The target is a phosphoesterase from a Candidatus Verstraetearchaeota archaeon.

Target sequence: MLNARSLEKLKTLLILSDTHSTSLKQLPKQILDKLSEVDLVLHAGDHTEEGFYDELSSACKLYAVHGNMDSQELKHKLPRSLTIEVKGVKIGLTHPAEGGLPLGIEKRVISAFKDVDVIVYGHTHRASHSKRDNILLINPGSATGAFPALSKTYAILRVEDEKVSFEIIKV

Starting binder: QKPFEEMSLEEKLEVLRSFRPDEVDDPEFFEFLERLARELRRAGLPGAEAEFREILRELGQEELAEAFEEWRAQ

The two are predicted to dock like this:
């Protein structure tokens, strides 16, 4: 037997990063259409302009961090990283702009958090996922295909009863 | 290892050339590539841009070399 409360236990998150845009309309239509369909949106940094951020924030429930290419206003407004909890799943969000070769970007993002189940990060513009130390690492890539991305990508994260599933989607 | 921001442009291009073909799908490659590409676009140095594209082609990344050329002109 399923009722409305059982259906509300599933939360769907849209995961975006590295949009490098001035306005929301620069996002692919496929992604724009999802803004009203998901429970919340995570943006892993490099928006890069306040206009894009303001429009996105007005269109959905948003958690965002700043990236290295974000305007100074966004760097002032947004944290470098944050943690949220959704249906018992702890999610870290960060843009690992500091460091360089050969520091291992995954080790850097893990060290930024304590006691998380999932880390969403940006910066490389390439969609990827891995599991390390029982932590799921997701990079959604660039939603607008900003170089060096060769395609436009985003991720969907589904969370229910402390369980998580995801998919990375090419536009 | 020397931080990216402390490297000269010549040193950055040398690092890019040192990547192996089996490393071009690694997140570290794309992190380095993104940072160097933006520096080159900002600086507008045709010789360095040409070398950057040449290195990408040597790594088997012809599509990236073409994408860089289109991207930098924007």
């Amino acid at each position: 037997m399923l009722n409305a409360r059982s259906l509300e236990k599933l939360k769907t998150l849209l995961i975006l990063s590295d949009t490098h845009s001035t306005s929301l309309k620069q996002l692919p239509k496929q992604i724009l259409d999802k803004l009203s369909e998901v429970d919340l949106v995570l943006h892993a940094g490099d928006h890069t302009e306040e206009g894009f951020y303001d429009e996105l924030s007005s269109a959905c429930k948003l958690y965002a961090v700043h990236g290295n290419m974000d305007s100074q206003e966004l760097k002032h407004k947004l944290p470098r990283s944050l943690t949220i909890e959704v249906k018992g799943v702890k999610i870290g969000l960060t843009h690992p702009a500091e460091g360089g070769l050969p520091l291992g970007i995954e080790k850097r993002v893990i060290s930024a958090f304590k006691d998380v189940d999932v880390i969403v990060y940006g910066h490389t513009h390439r969609a990827s996922h891995s599991k390390r130390d029982n932590i799921l690492l997701i990079n959604p890539g660039s939603a607008t295909g900003a170089f060096p991305a060769l395609s436009k990508t985003y991720a969907i994260l589904r969370v229910e009863d402390e369980k998580v599933s995801f998919e990375i989607i090419k536009v | 290892q020397k931080p990216f921001e402390e490297m000269s442009l010549e040193e950055k291009l040398e690092v890019l050339r040192s990547f192996r073909p089996d490393e071009v799908d690694d997140p570290e490659f794309f992190e380095f590539l993104e940072r160097l590409a933006r520096e080159l676009r900002r600086a507008g140095l045709p010789g360095a841009e040409a070398e950057f594209r040449e290195i990408l082609r040597e790594l088997g990344q012809e599509e990236l070399a073409e994408a860089f050329e289109e991207w930098r002109a924007q």

Every structure and binding change described here is a computational prediction, not a measurement.

## Candidate 1: E63Y

E63Y is predicted to yield a much looser binder than the starting design. The binder's Glu63, in helix 4, rests against the target's Leu150. Tyrosine might seem a good partner for leucine, but no reliable binding pose emerges, so the cause is unclear.

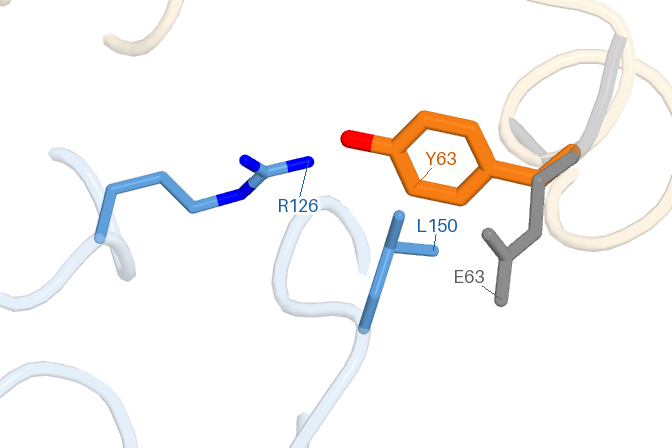
E63Y overlaid on the earlier pose near Arg126 and Leu150, with the old side chain gray, the new one orange and target residues blue. Dashes in these pictures mark polar contacts in a single prediction; the discussion ignores those that don't recur across predictions.

## Candidate 2: E31R

E31R leaves the binder weaker in the prediction. Glu31, in helix 2, forms a salt bridge with the target's Arg108 and a hydrogen bond with its His123. Arginine still touches His123 and reaches the target's Glu98, but loses both bonds and puts positive charge beside Arg108, probably an unfavorable trade.

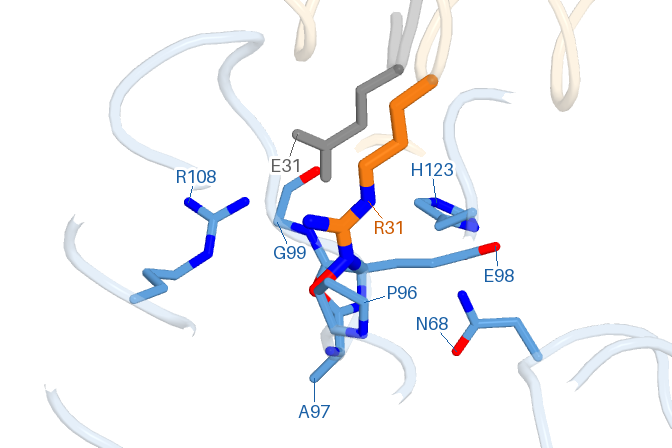
E31R with target residues including Glu98, Arg108 and His123.

## Candidate 3: A67M

After A67M, the binder is expected to lose much of its affinity. Ala67, in helix 4, sits against the target's Phe147. The methionine version has no dependable pose to inspect, though a long side chain may not fit where a methyl group does.

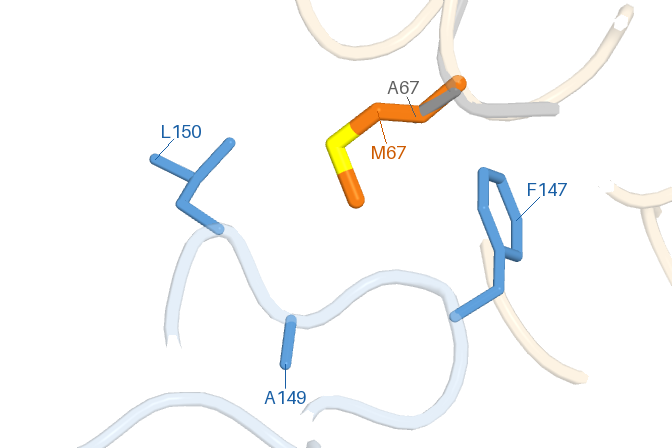
A67M beside the target's Phe147, Ala149 and Leu150.

## Candidate 4: E28D

E28D yields a tighter predicted binder and becomes the running best. Glu28, in helix 2, touches the target's Gly104 and hydrogen-bonds to the backbone of Ile105. Aspartate lies against Leu103 and bonds to the backbone of both Gly104 and Ile105. The charge is unchanged, so the shorter reach probably positions the carboxylate better for this loop.

Elsewhere, the binder's Phe32 picks up the target's Pro102, and its Glu34 moves clear of the like-charged target Asp46. Binder Pro27 and Arg38 lose their contacts with Ile105 and His20, respectively.

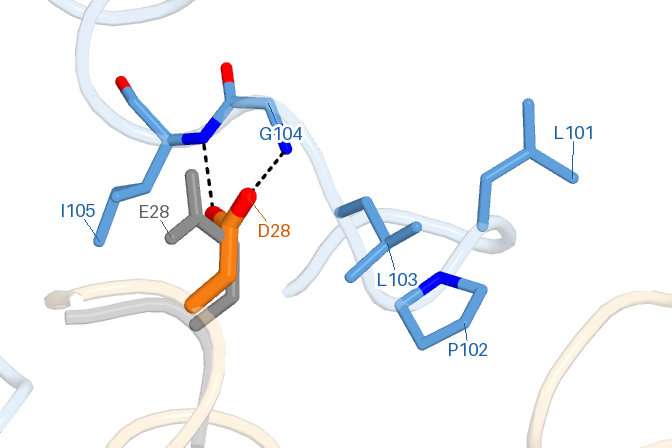
E28D alongside the target stretch from Leu101 to Ile105.

## Candidate 5: E31R

E31R, now on top of E28D, leaves the binder much weaker by prediction. Glu31 here packs against the target's Ile105 as well as bonding to Arg108 and His123. Arginine stays near His123 and forms its own salt bridge with the target's Glu98, but that apparently cannot replace what glutamate provides.

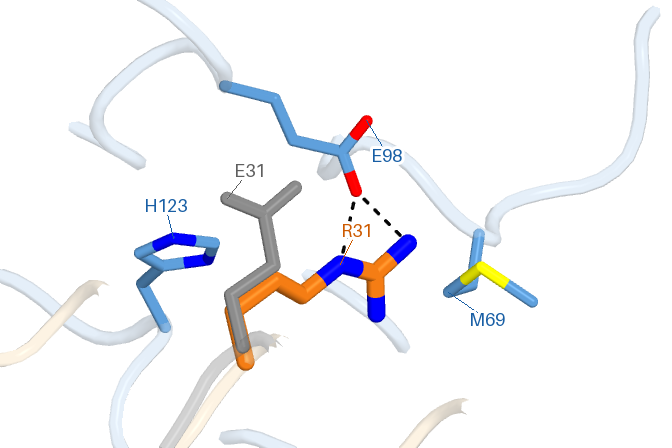
E31R near the target's Met69, Glu98 and His123, with the old binder overlaid on the new pose.

## Candidate 6: A67V

After A67V, the model shows a loss in affinity relative to the running best. Valine keeps alanine's contact with the target's Phe147 and adds Leu150, while the binder's Gln1 slips off the target's Pro102. As with methionine, extra bulk may be the trouble, and valine's branched side chain is also less comfortable in a helix.

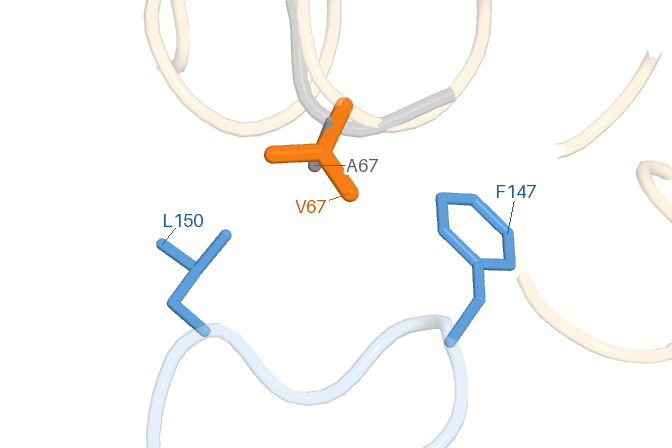
A67V with the target's Phe147 and Leu150.

## Candidate 7: F30Q and E31R

Together, F30Q and E31R yield a far looser binder in the model. Phe30, in helix 2, normally lies against the target's Arg126 and Pro148, while Glu31 holds Arg108 and His123. No trustworthy pose results. E31R is already very costly alone, so this says little about glutamine.

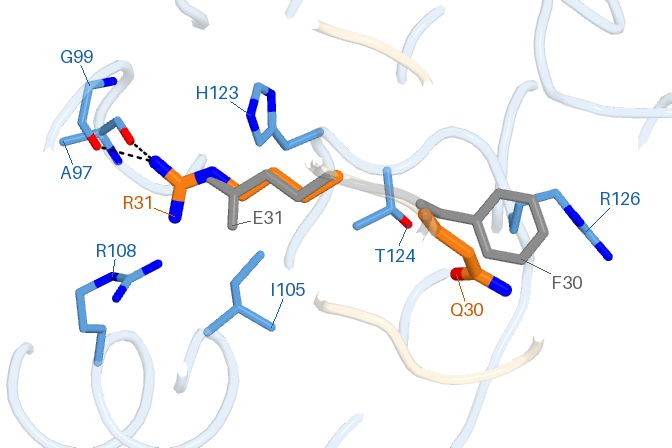
F30Q and E31R with target residues including Arg108, His123, Thr124 and Arg126.

## Candidate 8: L64T and A67F

L64T with A67F leaves a much weaker predicted binder. Leu64, in helix 4, covers the target's Pro148 and Leu150, whereas the smaller, more polar threonine touches Phe147 instead. Phe67 spreads beyond alanine's Phe147 contact to Ala149 and Leu150, and the binder's Phe30 loses Pro148. The result fits a size limit at position 67, but either swap could be responsible.

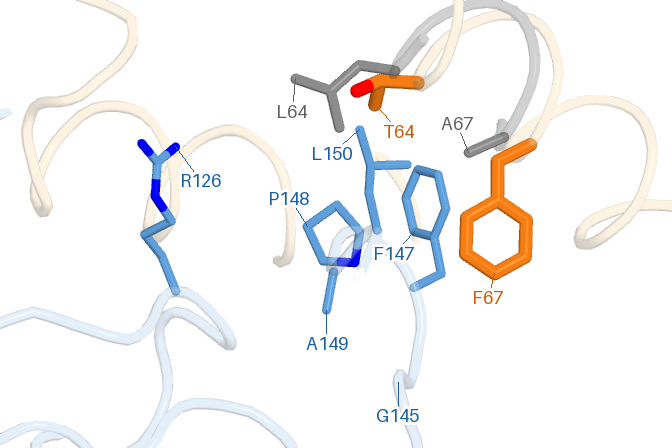
L64T and A67F with target residues including Phe147, Pro148, Ala149 and Leu150.

## Candidate 9: E34V

After E34V, the binder shows a predicted gain in affinity, so this swap joins E28D in the running best. Glu34, in helix 2, touches the target's Pro148 but sits close to its acidic Glu98. Valine keeps the packing and removes the charge, which probably relieves repulsion.

One helical turn along, the binder's Arg38 gains a salt bridge with the target's Asp46 and a hydrogen bond with His125. The binder's Gln1 lets go of Pro102, suggesting that this contact is dispensable.

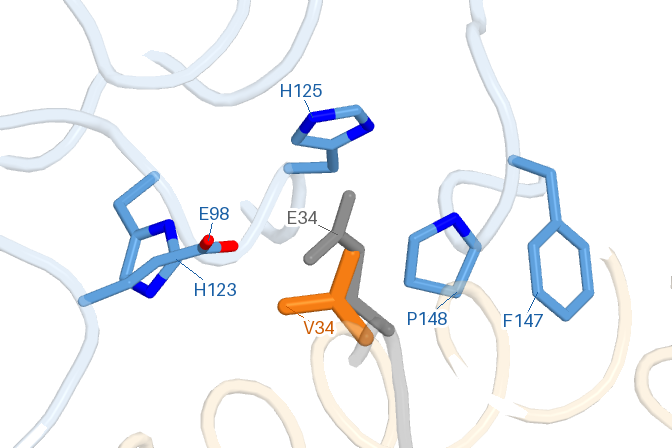
E34V with target residues including Glu98, His125 and Pro148.

## Candidate 10: D25R

D25R yields a binder computed to be about equivalent to the running best, and is not kept. Asp25, in the loop before helix 2, forms a salt bridge with the target's Arg126, while arginine finds no lasting partner. Unlike the salt bridge at position 31, this one seems to contribute little, perhaps because a loop can readjust.

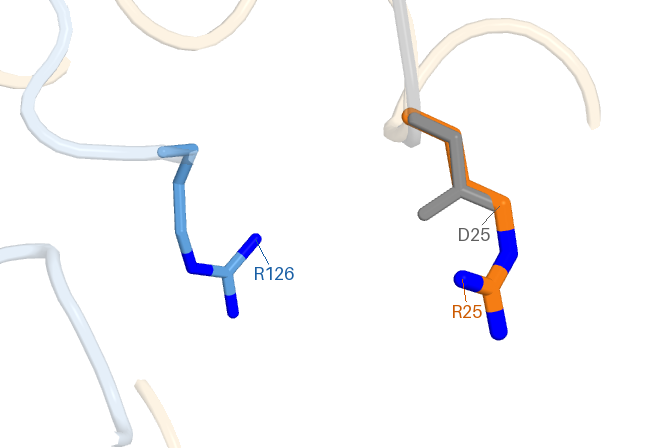
D25R and the target's Arg126.

## Candidate 11: D28P and R35K

D28P plus R35K is predicted to leave the binder far weaker. Asp28 grips the target backbone at Gly104 and Ile105, whereas the binder's Arg35 only grazes His123 and the stretch from Glu98 to Pro102. Proline cannot make aspartate's side-chain hydrogen bonds, which makes it the likelier cause. However, the pose is too uncertain to interpret, and neither swap is tested alone.

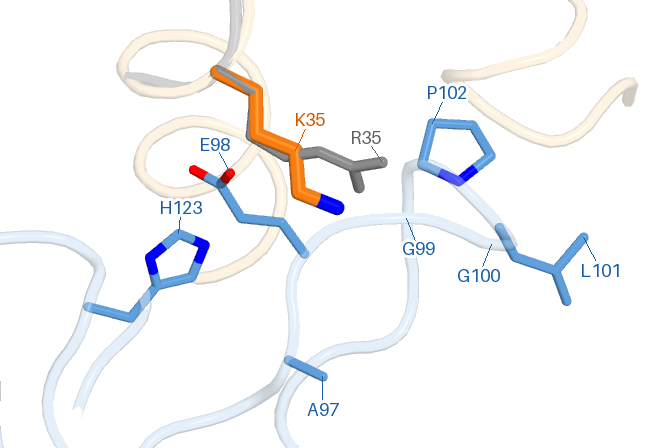
R35K overlaid on the earlier pose, near target residues including Glu98, Leu101 and His123.

## Candidate 12: F30H

After F30H, predicted affinity is roughly level with the running best, which stays unchanged. Phe30 contacts the target's Thr124, Arg126 and Pro148. Histidine keeps Thr124 and Arg126 but loses Pro148, and the binder's Gln1 returns to Pro102. A smaller, more polar ring appears adequate here.

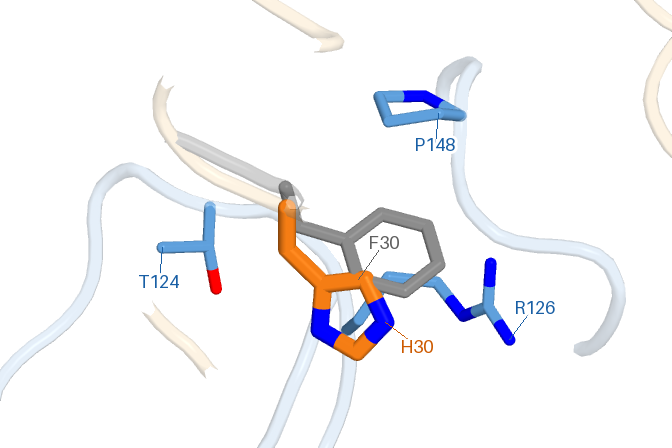
F30H with the target's Thr124, Arg126 and Pro148.

## Candidate 13: D26S and A37G

D26S and A37G together yield a tighter modelled binder, and both are carried forward. Neither aspartate nor serine at loop position 26 keeps steady contact with the target. In helix 2, Ala37 packs against the target's Phe147, which glycine only brushes.

The gains appear elsewhere: binder Pro27 meets target Glu106, Glu31 hydrogen-bonds to His123, and Val34 reaches His125. Meanwhile, binder Glu5 loses its bond to the Gly100 backbone, and Arg38 loses a salt bridge with Glu98. Helix 2 may be settling into a better fit, but neither swap can be credited separately.

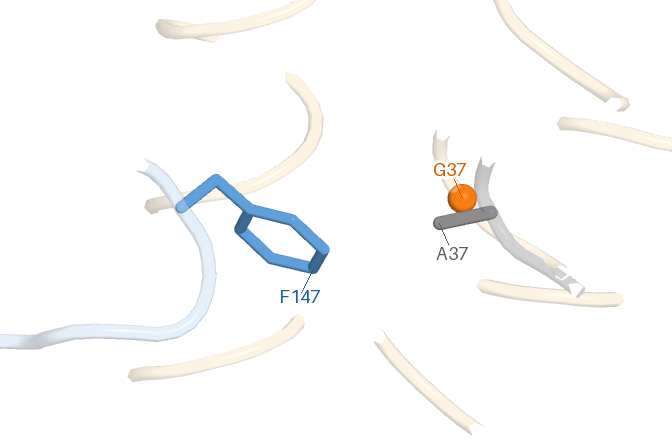
A37G next to the target's Phe147.

## Candidate 14: F30Q and V34E

F30Q with V34E leaves the binder much weaker in the prediction. Gln30 keeps the target's Thr124 and Arg126 but loses Pro148, as histidine did without evident cost. Glu34 retains valine's contacts with His125 and Pro148, drops Thr124 and puts negative charge back beside the target's Glu98.

The binder's Arg38 then abandons Asp46 and His125 for Glu98. This largely reverses the changes seen with E34V, pointing to position 34, although glutamine may contribute too.

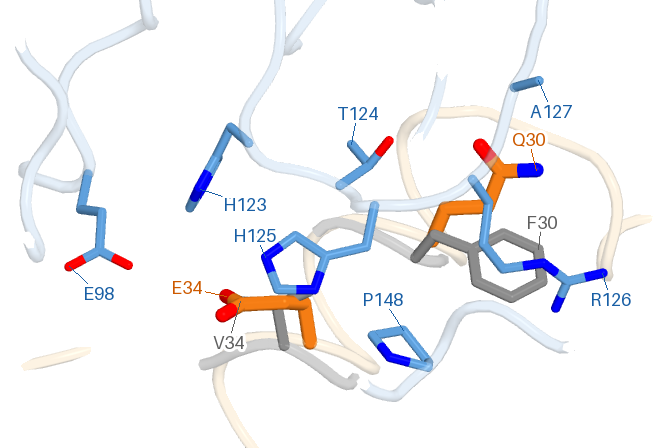
F30Q and V34E with target residues including Glu98, Thr124, His125, Arg126 and Pro148.

## Candidate 15: F4A and E5M

After F4A and E5M, the binder is expected to roughly match the running best, and the pair is not kept. In the N-terminal loop, Phe4 makes a backbone-to-backbone hydrogen bond with the target's Gly100, and Glu5 skims Gly99 and Gly100. Neither replacement holds a steady contact.

The binder's Arg35 gains a bond to the target's Ala97 backbone but approaches the like-charged Arg108. Binder Asp25, Pro27 and Asp28 lose contact with Arg126, Glu106 and Leu103, respectively. These changes seem either minor or mutually offsetting.

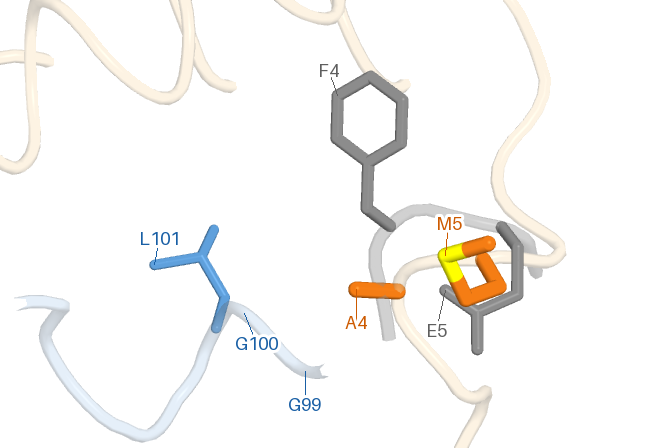
F4A and E5M near the target's Gly99, Gly100 and Leu101.

## The resulting design

The overall best is candidate 13, carrying D26S, E28D, E34V and A37G. It has a confidently modelled interface and is predicted to bind far better than the starting design.

Final binder: QKPFEEMSLEEKLEVLRSFRPDEVDSPDFFEFLVRLGRELRRAGLPGAEAEFREILRELGQEELAEAFEEWRAQ

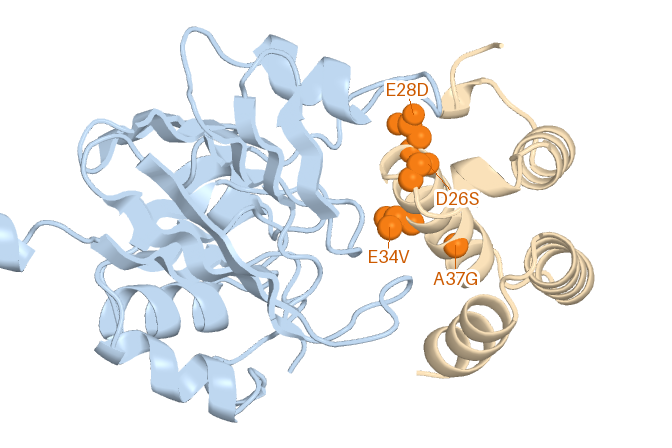
The final complex, with the target pale blue, the binder pale orange and side chains that differ from the start as orange spheres.

## What this target wants

On binder helix 2, the predictions favor a short acid at 28 to engage the target's Gly104 and Ile105 backbone, and glutamate at 31 for Arg108 and His123. They favor an uncharged side chain such as valine at 34, with Arg38 pairing with the target's Asp46 and His125. Either phenylalanine or histidine serves at 30, and Ser26 and Gly37 are supported only as a pair.

The target's Phe147, Pro148 and Leu150 form a hydrophobic patch, covered by the binder's Leu33, Phe52, Leu64, Ala67, Phe68 and Trp71, with Glu63 alongside. Here the predictions favor keeping the existing packing, especially the small side chain at 67.

They argue against arginine at 31, glutamate at 34, tyrosine at 63 and added bulk at 67, and against combining D28P with R35K. Binder positions 4, 5 and 25 look more forgiving.